# Mutating a nanobody against a bacterial nucleotidyltransferase domain protein

The target was a bacterial polymerase beta nucleotidyltransferase domain-containing protein, possibly a single domain of it, and the binder was a nanobody (VHH).

Target sequence: MDIGLSLKQLNRIIEALEQFENIKKAIVFGSRAKGNHKNGSDIDIAVIAEELDFRKICQIGSRLDDLDLPYKVDIVDYNAISNKELKEHIDRVGISLFTRIDTKI

Starting design: QVQLVESGGGLVQPGGSLRLSCVDSRSLSSYFISNWYRQAPGKERELVAALFDENFSAYADSVKGRFTISRDNAKNTVYLQMRDLKPEDTAVYYCNLRVNTRGLPSPWGQGTQVTVSS

The two are predicted to dock like this:
């Protein structure tokens, strides 16, 4: 599966998201997940997180903007999505970048 | 604590193949070993392959098309299949947990040496 991002770009995105301990999962969706993106397409990421509010979403977005990627990264709160069709799209074609696992086990 | 053991390295001629293995000695399927790095003498350690959720993988340009990362969940083992090896691939190879580790990175293992020479 090719979402149009280099290994370095993917790793930088994940490192930035990892800084937010309340994020449990991050999922790429939209055209990049379907494999029909164009050059310069936005990167759409749904996050599943505990205690996520508008301020936290803005902080995540700002951290991703600081990466200075050649693409805009749009963050949505998966649990706040009210549009059923969008949620089904994410569930069906979304590409999971990571799921946080408890390392104490 | 996490203890990662790399194996499968060796001396191989250019064009040859090797398969590296990375085993987590704790043997729990509750976390994911996701990255392979390599370090050549006098150079910085570089990320060469990563495996993400649902078997989505990505590679450095220098190894794309020649290296394949995979995972056997039953054995809690991550593999790096290397084909068409070149002298530039000579390095010590390390695996590590990069994502999904709470708070602390895994300690580096001893690595496994890959030497590609005629």
């Amino acid at each position: 599966m090719d979402i149009g991002l280099s290994l370095k770009q993917l790793n930088r995105i994940i490192e930035a998201l990892e800084q937010f301990e309340n994020i449990k999962k991050a999922i790429v969706f939209g055209s990049r997940a379907k494999g029909n993106h164009k050059n310069g397409s936005d990167i759409d990421i749904a996050v599943i997180a505990e205690e996520l509010d508008f301020r936290k979403i803005c902080q995540i977005g700002s951290r991703l903007d600081d990466l200075d990627l050649p693409y805009k990264v749009d963050i949505v709160d998966y649990n706040a999505i009210s549009n059923k069709e969008l949620k089904e799209h994410i569930d069906r074609v979304g590409i999971s970048l990571f799921t946080r696992i408890d390392t104490k086990i | 604590q996490v203890q990662l053991v790399e194996s499968g390295g060796g001396l191989v001629q250019p064009g040859g193949s090797l398969r590296l293995s990375c085993v987590d000695s704790r043997s729990l399927s509750s976390y994911f070993i996701s990255n392979w790095y390599r370090q050549a003498p006098g150079k910085e350690r570089e990320l060469v392959a990563a495996l993400f959720d649902e078997n989505f993988s990505a590679y450095a340009d220098s190894v794309k098309g020649r290296f394949t990362i995979s995972r056997d969940n039953a054995k809690n083992t991550v593999y790096l299949q290397m084909r068409d090896l070149k002298p530039e691939d000579t390095a010590v190879y390390y695996c590590n947990l990069r994502v999904n580790t709470r708070g602390l990175p895994s300690p580096w293992g001893q690595g496994t040496q890959v030497t590609v020479s005629s």

All structures and binding effects described here were computed, and none was measured. Numbering is sequential along each chain and follows no antibody scheme. Residues belong to the nanobody unless marked as the target's.

In the starting design, framework L47 lay against target L7 and N11. CDR2 covered the same helix, with A58 on target L7 and F52 on target L10 and I14. F56 sat among target M1, I3, L10 and I95. D53 reached a target strand, hydrogen-bonding to its S96 and T99 and resting on its F98.

## 1. F56→Y/N100→S/T101→S

This candidate added a hydroxyl to F56, in the hydrophobic patch around target I3 and I95, and shortened N100 and T101, which grazed target R100 and T103. It ranked lower than the start and had no reliable placement on the target. Burying a hydroxyl may have been costly, though the serines could also have been responsible.

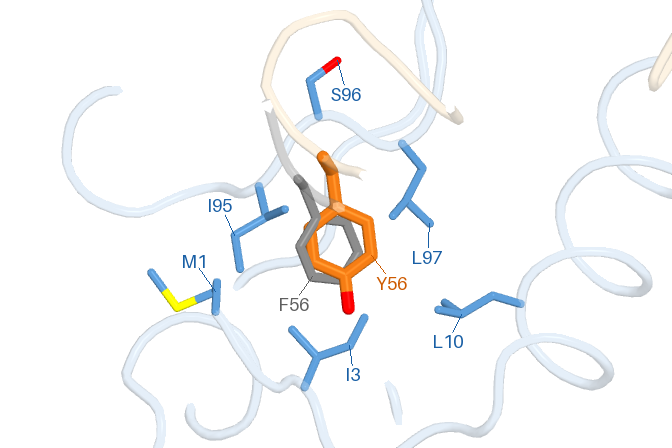
F56→Y, with the old side chain in gray, the new one in orange, and target residues including M1, I3, L10 and I95 in blue. Throughout, dashed lines are the polar contacts of just the one model drawn; the text goes by what most predictions agree on, which may be fewer bonds.

## 2. Y59→V/V99→I/T101→V

All three original residues were marginal contacts: Y59 with target L7, V99 with target E18, and T101 with target R100 and T103. The calculation favored the candidate, which became the best design so far. V59 still brushed target L7, while I99 and V101 made no lasting contact, so the contacts did not explain the gain.

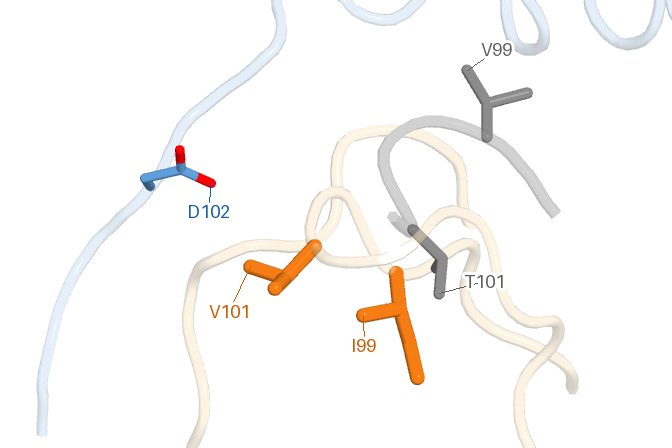
T101→V and V99→I with target D102, the old binder overlaid on the new pose.

## 3. D53→S/R98→E/N100→Q

D53 hydrogen-bonded to target S96 and T99, R98 formed salt bridges with target E15 and E18, and N100 leaned on target R100. The mutations were predicted to be strongly deleterious, and no dependable complex emerged. Placing a glutamate beside two target glutamates probably turned attraction into repulsion, and serine may have been too short to reach the strand.

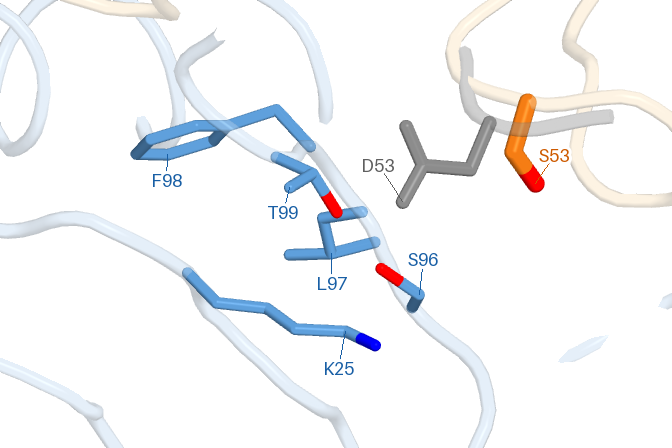
D53→S with target S96, F98 and T99, the variant overlaid on the earlier pose.

## 4. F32→Q/A50→L/D53→Q/R98→Y

F32 lay on target F98, T99 and R100, and A50 skimmed target L7. D53 and R98 held their polar links to the strand and helix. By the model, this candidate was much less likely to bind, and its position was uncertain. Losing both an aromatic contact and the salt bridges was a plausible cause.

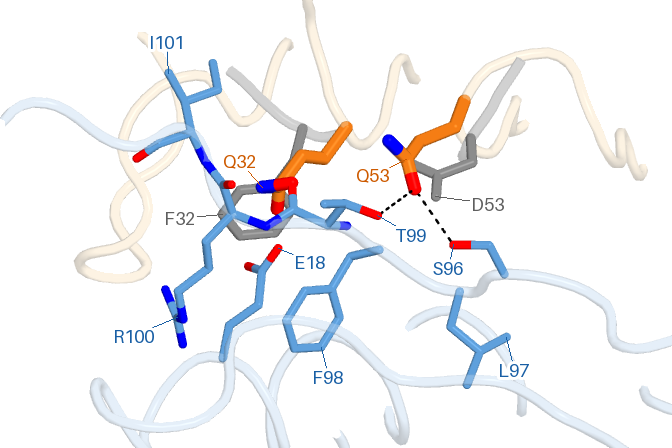
D53→Q and F32→Q with target S96, F98, T99 and R100.

## 5. A58→P/N100→Y/L104→R

A58 touched target L7, N100 touched target R100, and L104 had no regular partner. The combination was predicted to be beneficial and was carried forward.

The nanobody shifted. Y100 lay against target E18 and R100, and its backbone hydrogen-bonded to the backbone of target T99 and I101. P58 stayed on target L7, and R104 remained free. Elsewhere, F52 gained target I95, R26 bonded to the backbone of target I105, I33 moved from target I14 to target L97, and D53 released target S96. Strand-like pairing of CDR3 with the target, supported by a broad ring against two long side chains, seemed the likeliest benefit, although no mutation was tested alone.

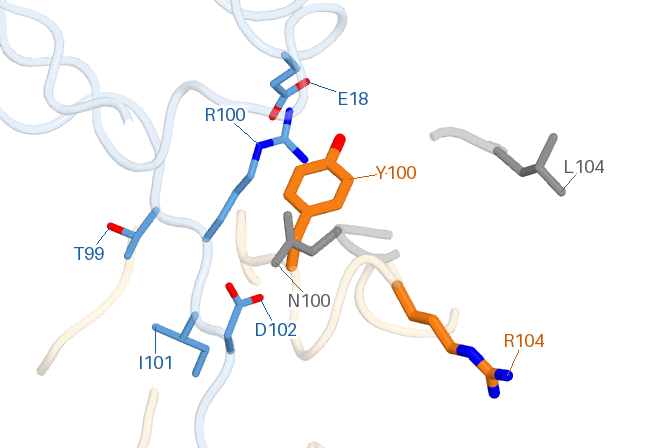
N100→Y and L104→R with target E18, T99, R100 and I101.

## 6. F32→Y/V59→Y/Y100→S

F32 now rested on target T99 and I101, V59 grazed target L7, and Y100 spanned target E18 and R100. This candidate ranked far lower than the best design so far and found no convincing pose. Serine can make the same backbone bonds as tyrosine, so the ring may have been what held the loop in place for them.

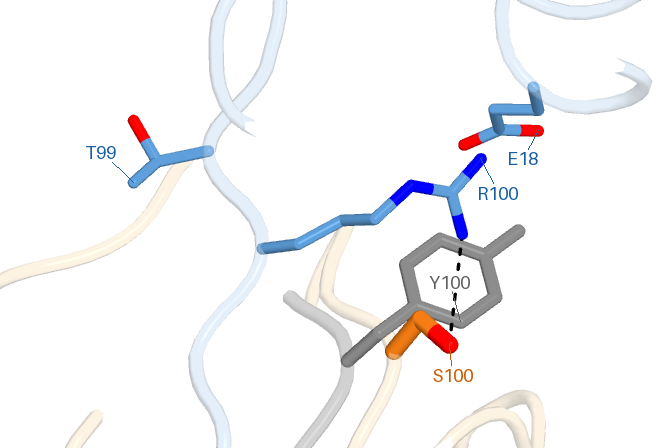
Y100→S with target E18, T99 and R100.

## 7. F56→M/R98→L/Y100→F

F56 contacted target I3, L10 and I95. R98 hydrogen-bonded to target N11, paired with target E18 and lay across target I14 and F98, while Y100 also met target E18. The calculation strongly disfavored the set and left the complex unresolved. Leucine could not replace the polar bonds of arginine, which may have mattered. Any cost of removing the tyrosine hydroxyl could not be separated out.

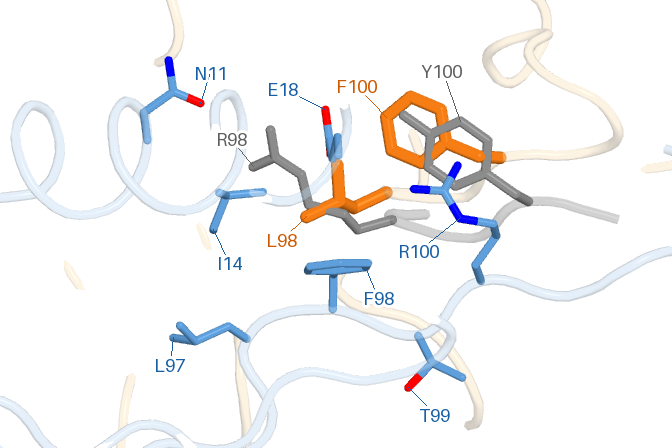
R98→L and Y100→F with target N11, I14, E18, F98 and R100.

## 8. N55→S/F56→V/R98→K

N55 shared a backbone hydrogen bond with target M1, F56 occupied the hydrophobic patch, and R98 linked target N11 and E18. The predicted effect was strongly deleterious, with no trustworthy binding mode. Lysine kept the positive charge, hinting that the reach and flat, hydrogen-bonding head of arginine also counted, though the CDR2 mutations may have contributed.

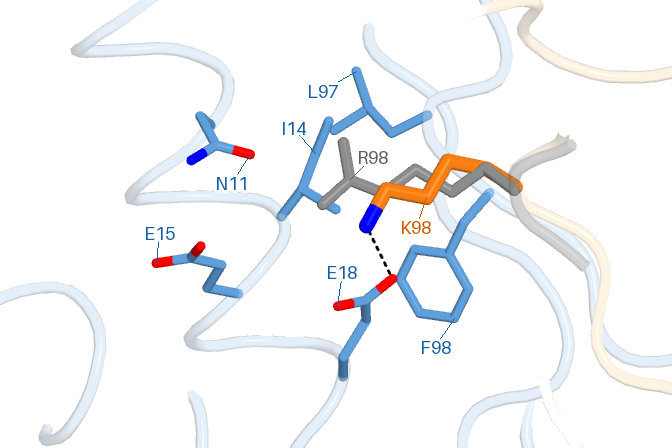
R98→K with target N11, I14, E18 and F98.

## 9. F56→L/Y100→I/V101→S

Beforehand, F56 touched target I3, L10 and I95, Y100 paired with the target strand, and V101 lay on target I101. The candidate ranked far lower. L56 kept all the partners of F56, but I100 retained only target R100, losing target E18 and the backbone bonds. S101 merely brushed target I101 and D102. R26 also let go of target I105, and F52 of target I95. The damage appeared to center on CDR3.

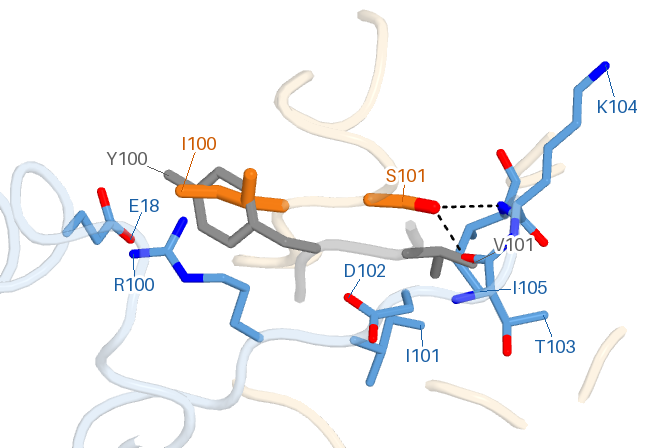
Y100→I and V101→S with target E18, R100, I101 and D102.

## 10. I33→L/S34→A/F56→V/S106→N

I33 sat on target S96 and L97, and F56 on target I3, L10 and I95. S34 and S106 had no stable contacts. The model found this candidate more likely to bind, and it replaced candidate 5 as the best design so far.

L33 met target S96 and F98, and V56 kept target I3 and I95. CDR3 engaged the strand further: R98 bonded to the backbone of target L97, I99 reached target I101, and Y100 added target F98. R26 and L28 lost target I105, and F32 lost target T99. Repacking around L33 and the smaller V56 may have let CDR3 settle closer. The result also suggested that F56→V was not the main liability in candidate 8.

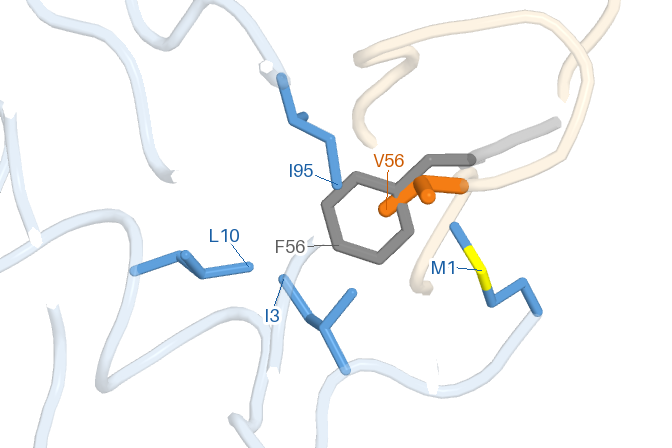
F56→V with target M1, I3, L10 and I95.

## 11. L33→R/Y100→R/G103→R

L33 touched target S96 and F98, Y100 now had a hydrogen bond to target E18 alongside its strand contacts, and G103 had no steady partner. The three arginines were heavily disfavored, and the nanobody could not be placed with confidence. Charge probably suited the surface of target F98 poorly, and target R100 may have repelled it.

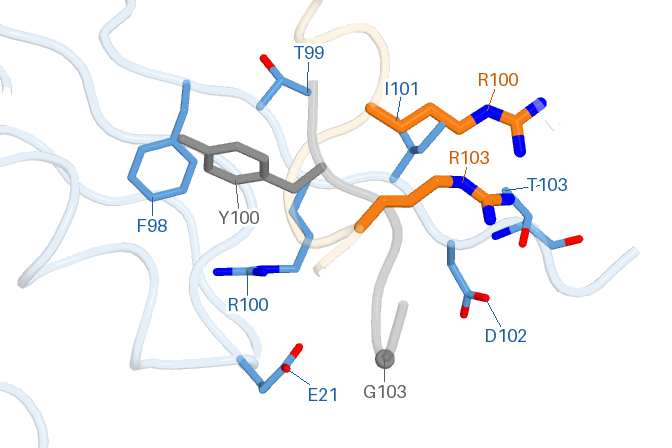
Y100→R and G103→R with target E21, F98, R100 and D102, the variant overlaid on the earlier pose.

## 12. A50→M/R98→W/R104→Y

A50 and R104 only skimmed target L7 and T103, respectively. R98 lay on target F98 and bonded to the backbone of target L97 and T99. Binding became much less likely by the model, which gave no firm pose. A rigid tryptophan probably could not reproduce the arginine's link to target L97, and methionine may have crowded the helix.

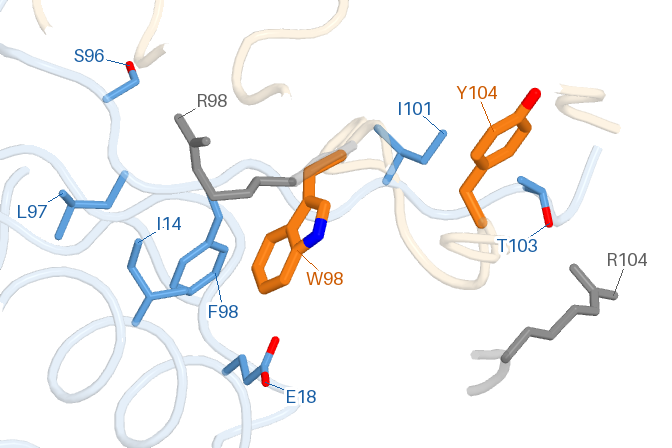
R98→W and R104→Y with target E18, L97, F98 and T103, the variant overlaid on the earlier pose.

## 13. A50→P/D53→Y/Y100→H

A50 grazed target L7, D53 by now only grazed target I95, and Y100 contacted target E18, F98 and R100. The set was predicted to be strongly deleterious, and no reliable interface remained to inspect. Histidine may have been too small to stand in for tyrosine, or proline may have distorted the strand leading into CDR2.

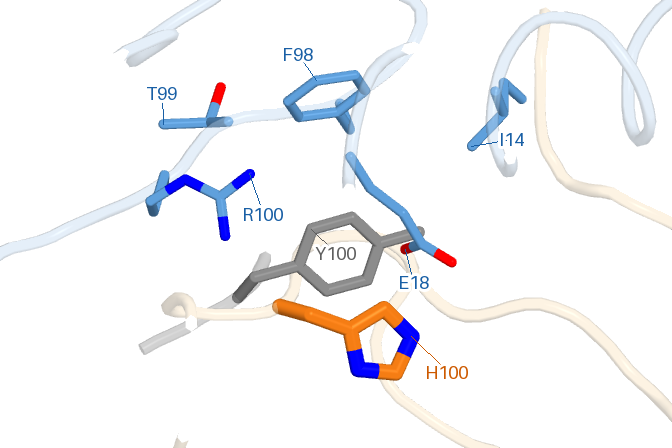
Y100→H with target E18, F98 and R100, the variant overlaid on the earlier pose.

## 14. F52→W/P58→Y/Y100→R/R104→Y

F52 sat among target L10, I14, I95 and L97, and P58 on target L7. Y100 bridged helix and strand, while R104 brushed target T103. This candidate ranked far lower, with its placement in doubt. The larger rings may have overfilled the hydrophobic surface, though Y100→R, shared with candidate 11, was another possible cause.

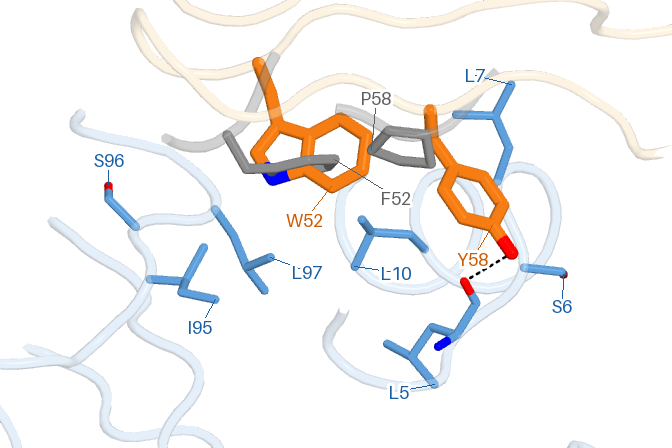
F52→W and P58→Y with target L7, L10, I95 and L97.

## 15. V56→F/P58→A/I99→V/Y100→S

V56 touched target I3 and I95, P58 target L7, and I99 target I101. All three reverted to their starting residues, while the strand-paired Y100 became serine. The calculation strongly disfavored the result.

In a shifted pose, F56 covered target I3, L10, I95 and L97, A58 kept target L7, and D53 regained target S96. However, V99 only grazed target E18, S100 made no lasting contact, and L33 left the strand. Extra CDR2 contact apparently could not compensate for a disengaged CDR3.

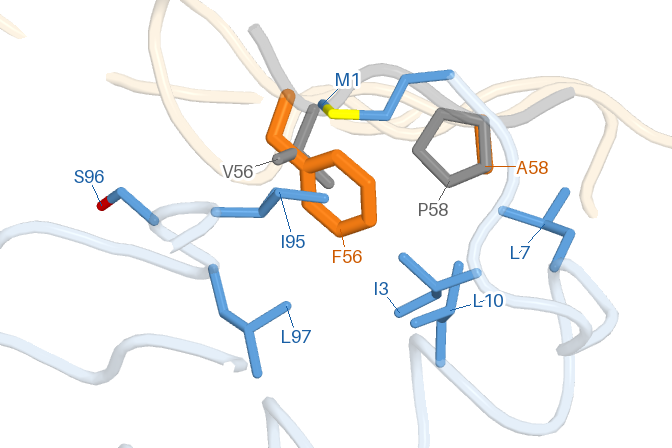
V56→F and P58→A with target I3, L7, L10 and I95, the old binder overlaid on the new pose.

## 16. L33→V/F52→L/V56→L/R98→I

L33 and R98 both lay on target F98, while F52 and V56 shared the patch around target I95. By the model, the candidate was far less likely to bind, and it lacked a dependable pose. Isoleucine offered no side-chain hydrogen bond to target L97, and the smaller V33 and L52 may have left gaps.

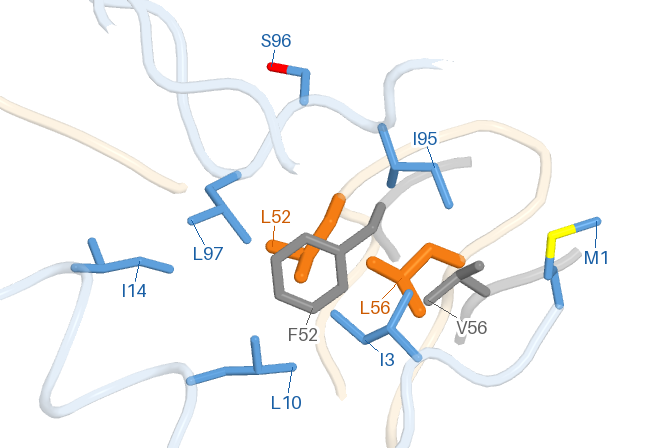
F52→L and V56→L with target I3, L10, I14, I95 and L97.

## The final design and what the predictions favor

Candidate 10 was the best overall and ranked far higher than the start. It combined the mutations of candidates 2, 5 and 10.

Final design: QVQLVESGGGLVQPGGSLRLSCVDSRSLSSYFLANWYRQAPGKERELVAALFDENVSPVADSVKGRFTISRDNAKNTVYLQMRDLKPEDTAVYYCNLRIYVRGRPNPWGQGTQVTVSS

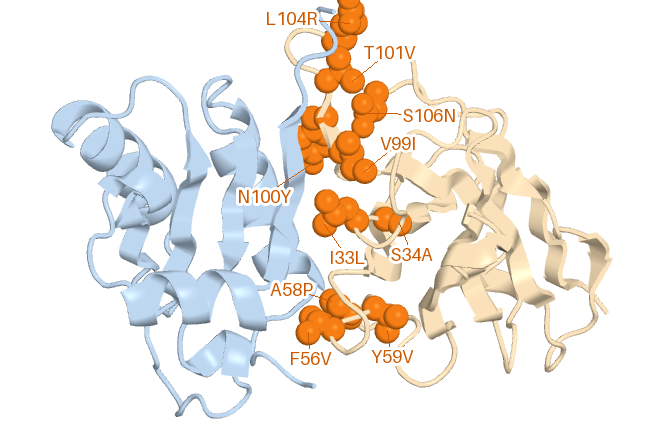
The whole final complex, with the target in pale blue, the binder in pale orange and side chains that differ from the start as orange spheres.

The confidently predicted interface had two parts. One was largely hydrophobic, with L47 and P58 on target L7, F52 among target L10, I14, I95 and L97, and V56 on target I3 and I95. N55 added a backbone bond to target M1. The other followed the target strand, where R98, Y100 and R102 made backbone bonds with target T99 and I101 between them. L33 covered target F98, I99 and V101 lay on target I101, and R102 formed a salt bridge with target E50.

Because mutations always came in groups, preferences at single positions remain inferences. The predictions favor a CDR3 paired with the target strand, with arginine at 98, tyrosine at 100 and aliphatic residues at 33, 99 and 101. On the hydrophobic patch they favor phenylalanine at 52 and compact nonpolar residues at 56 and 58. They disfavored combinations that added bulk at 50, 52 or 58, or put charge at 33 or 100. Above all, they argue against replacing R98 or Y100: every candidate that did so ranked far lower, even with lysine or phenylalanine as the respective substitute.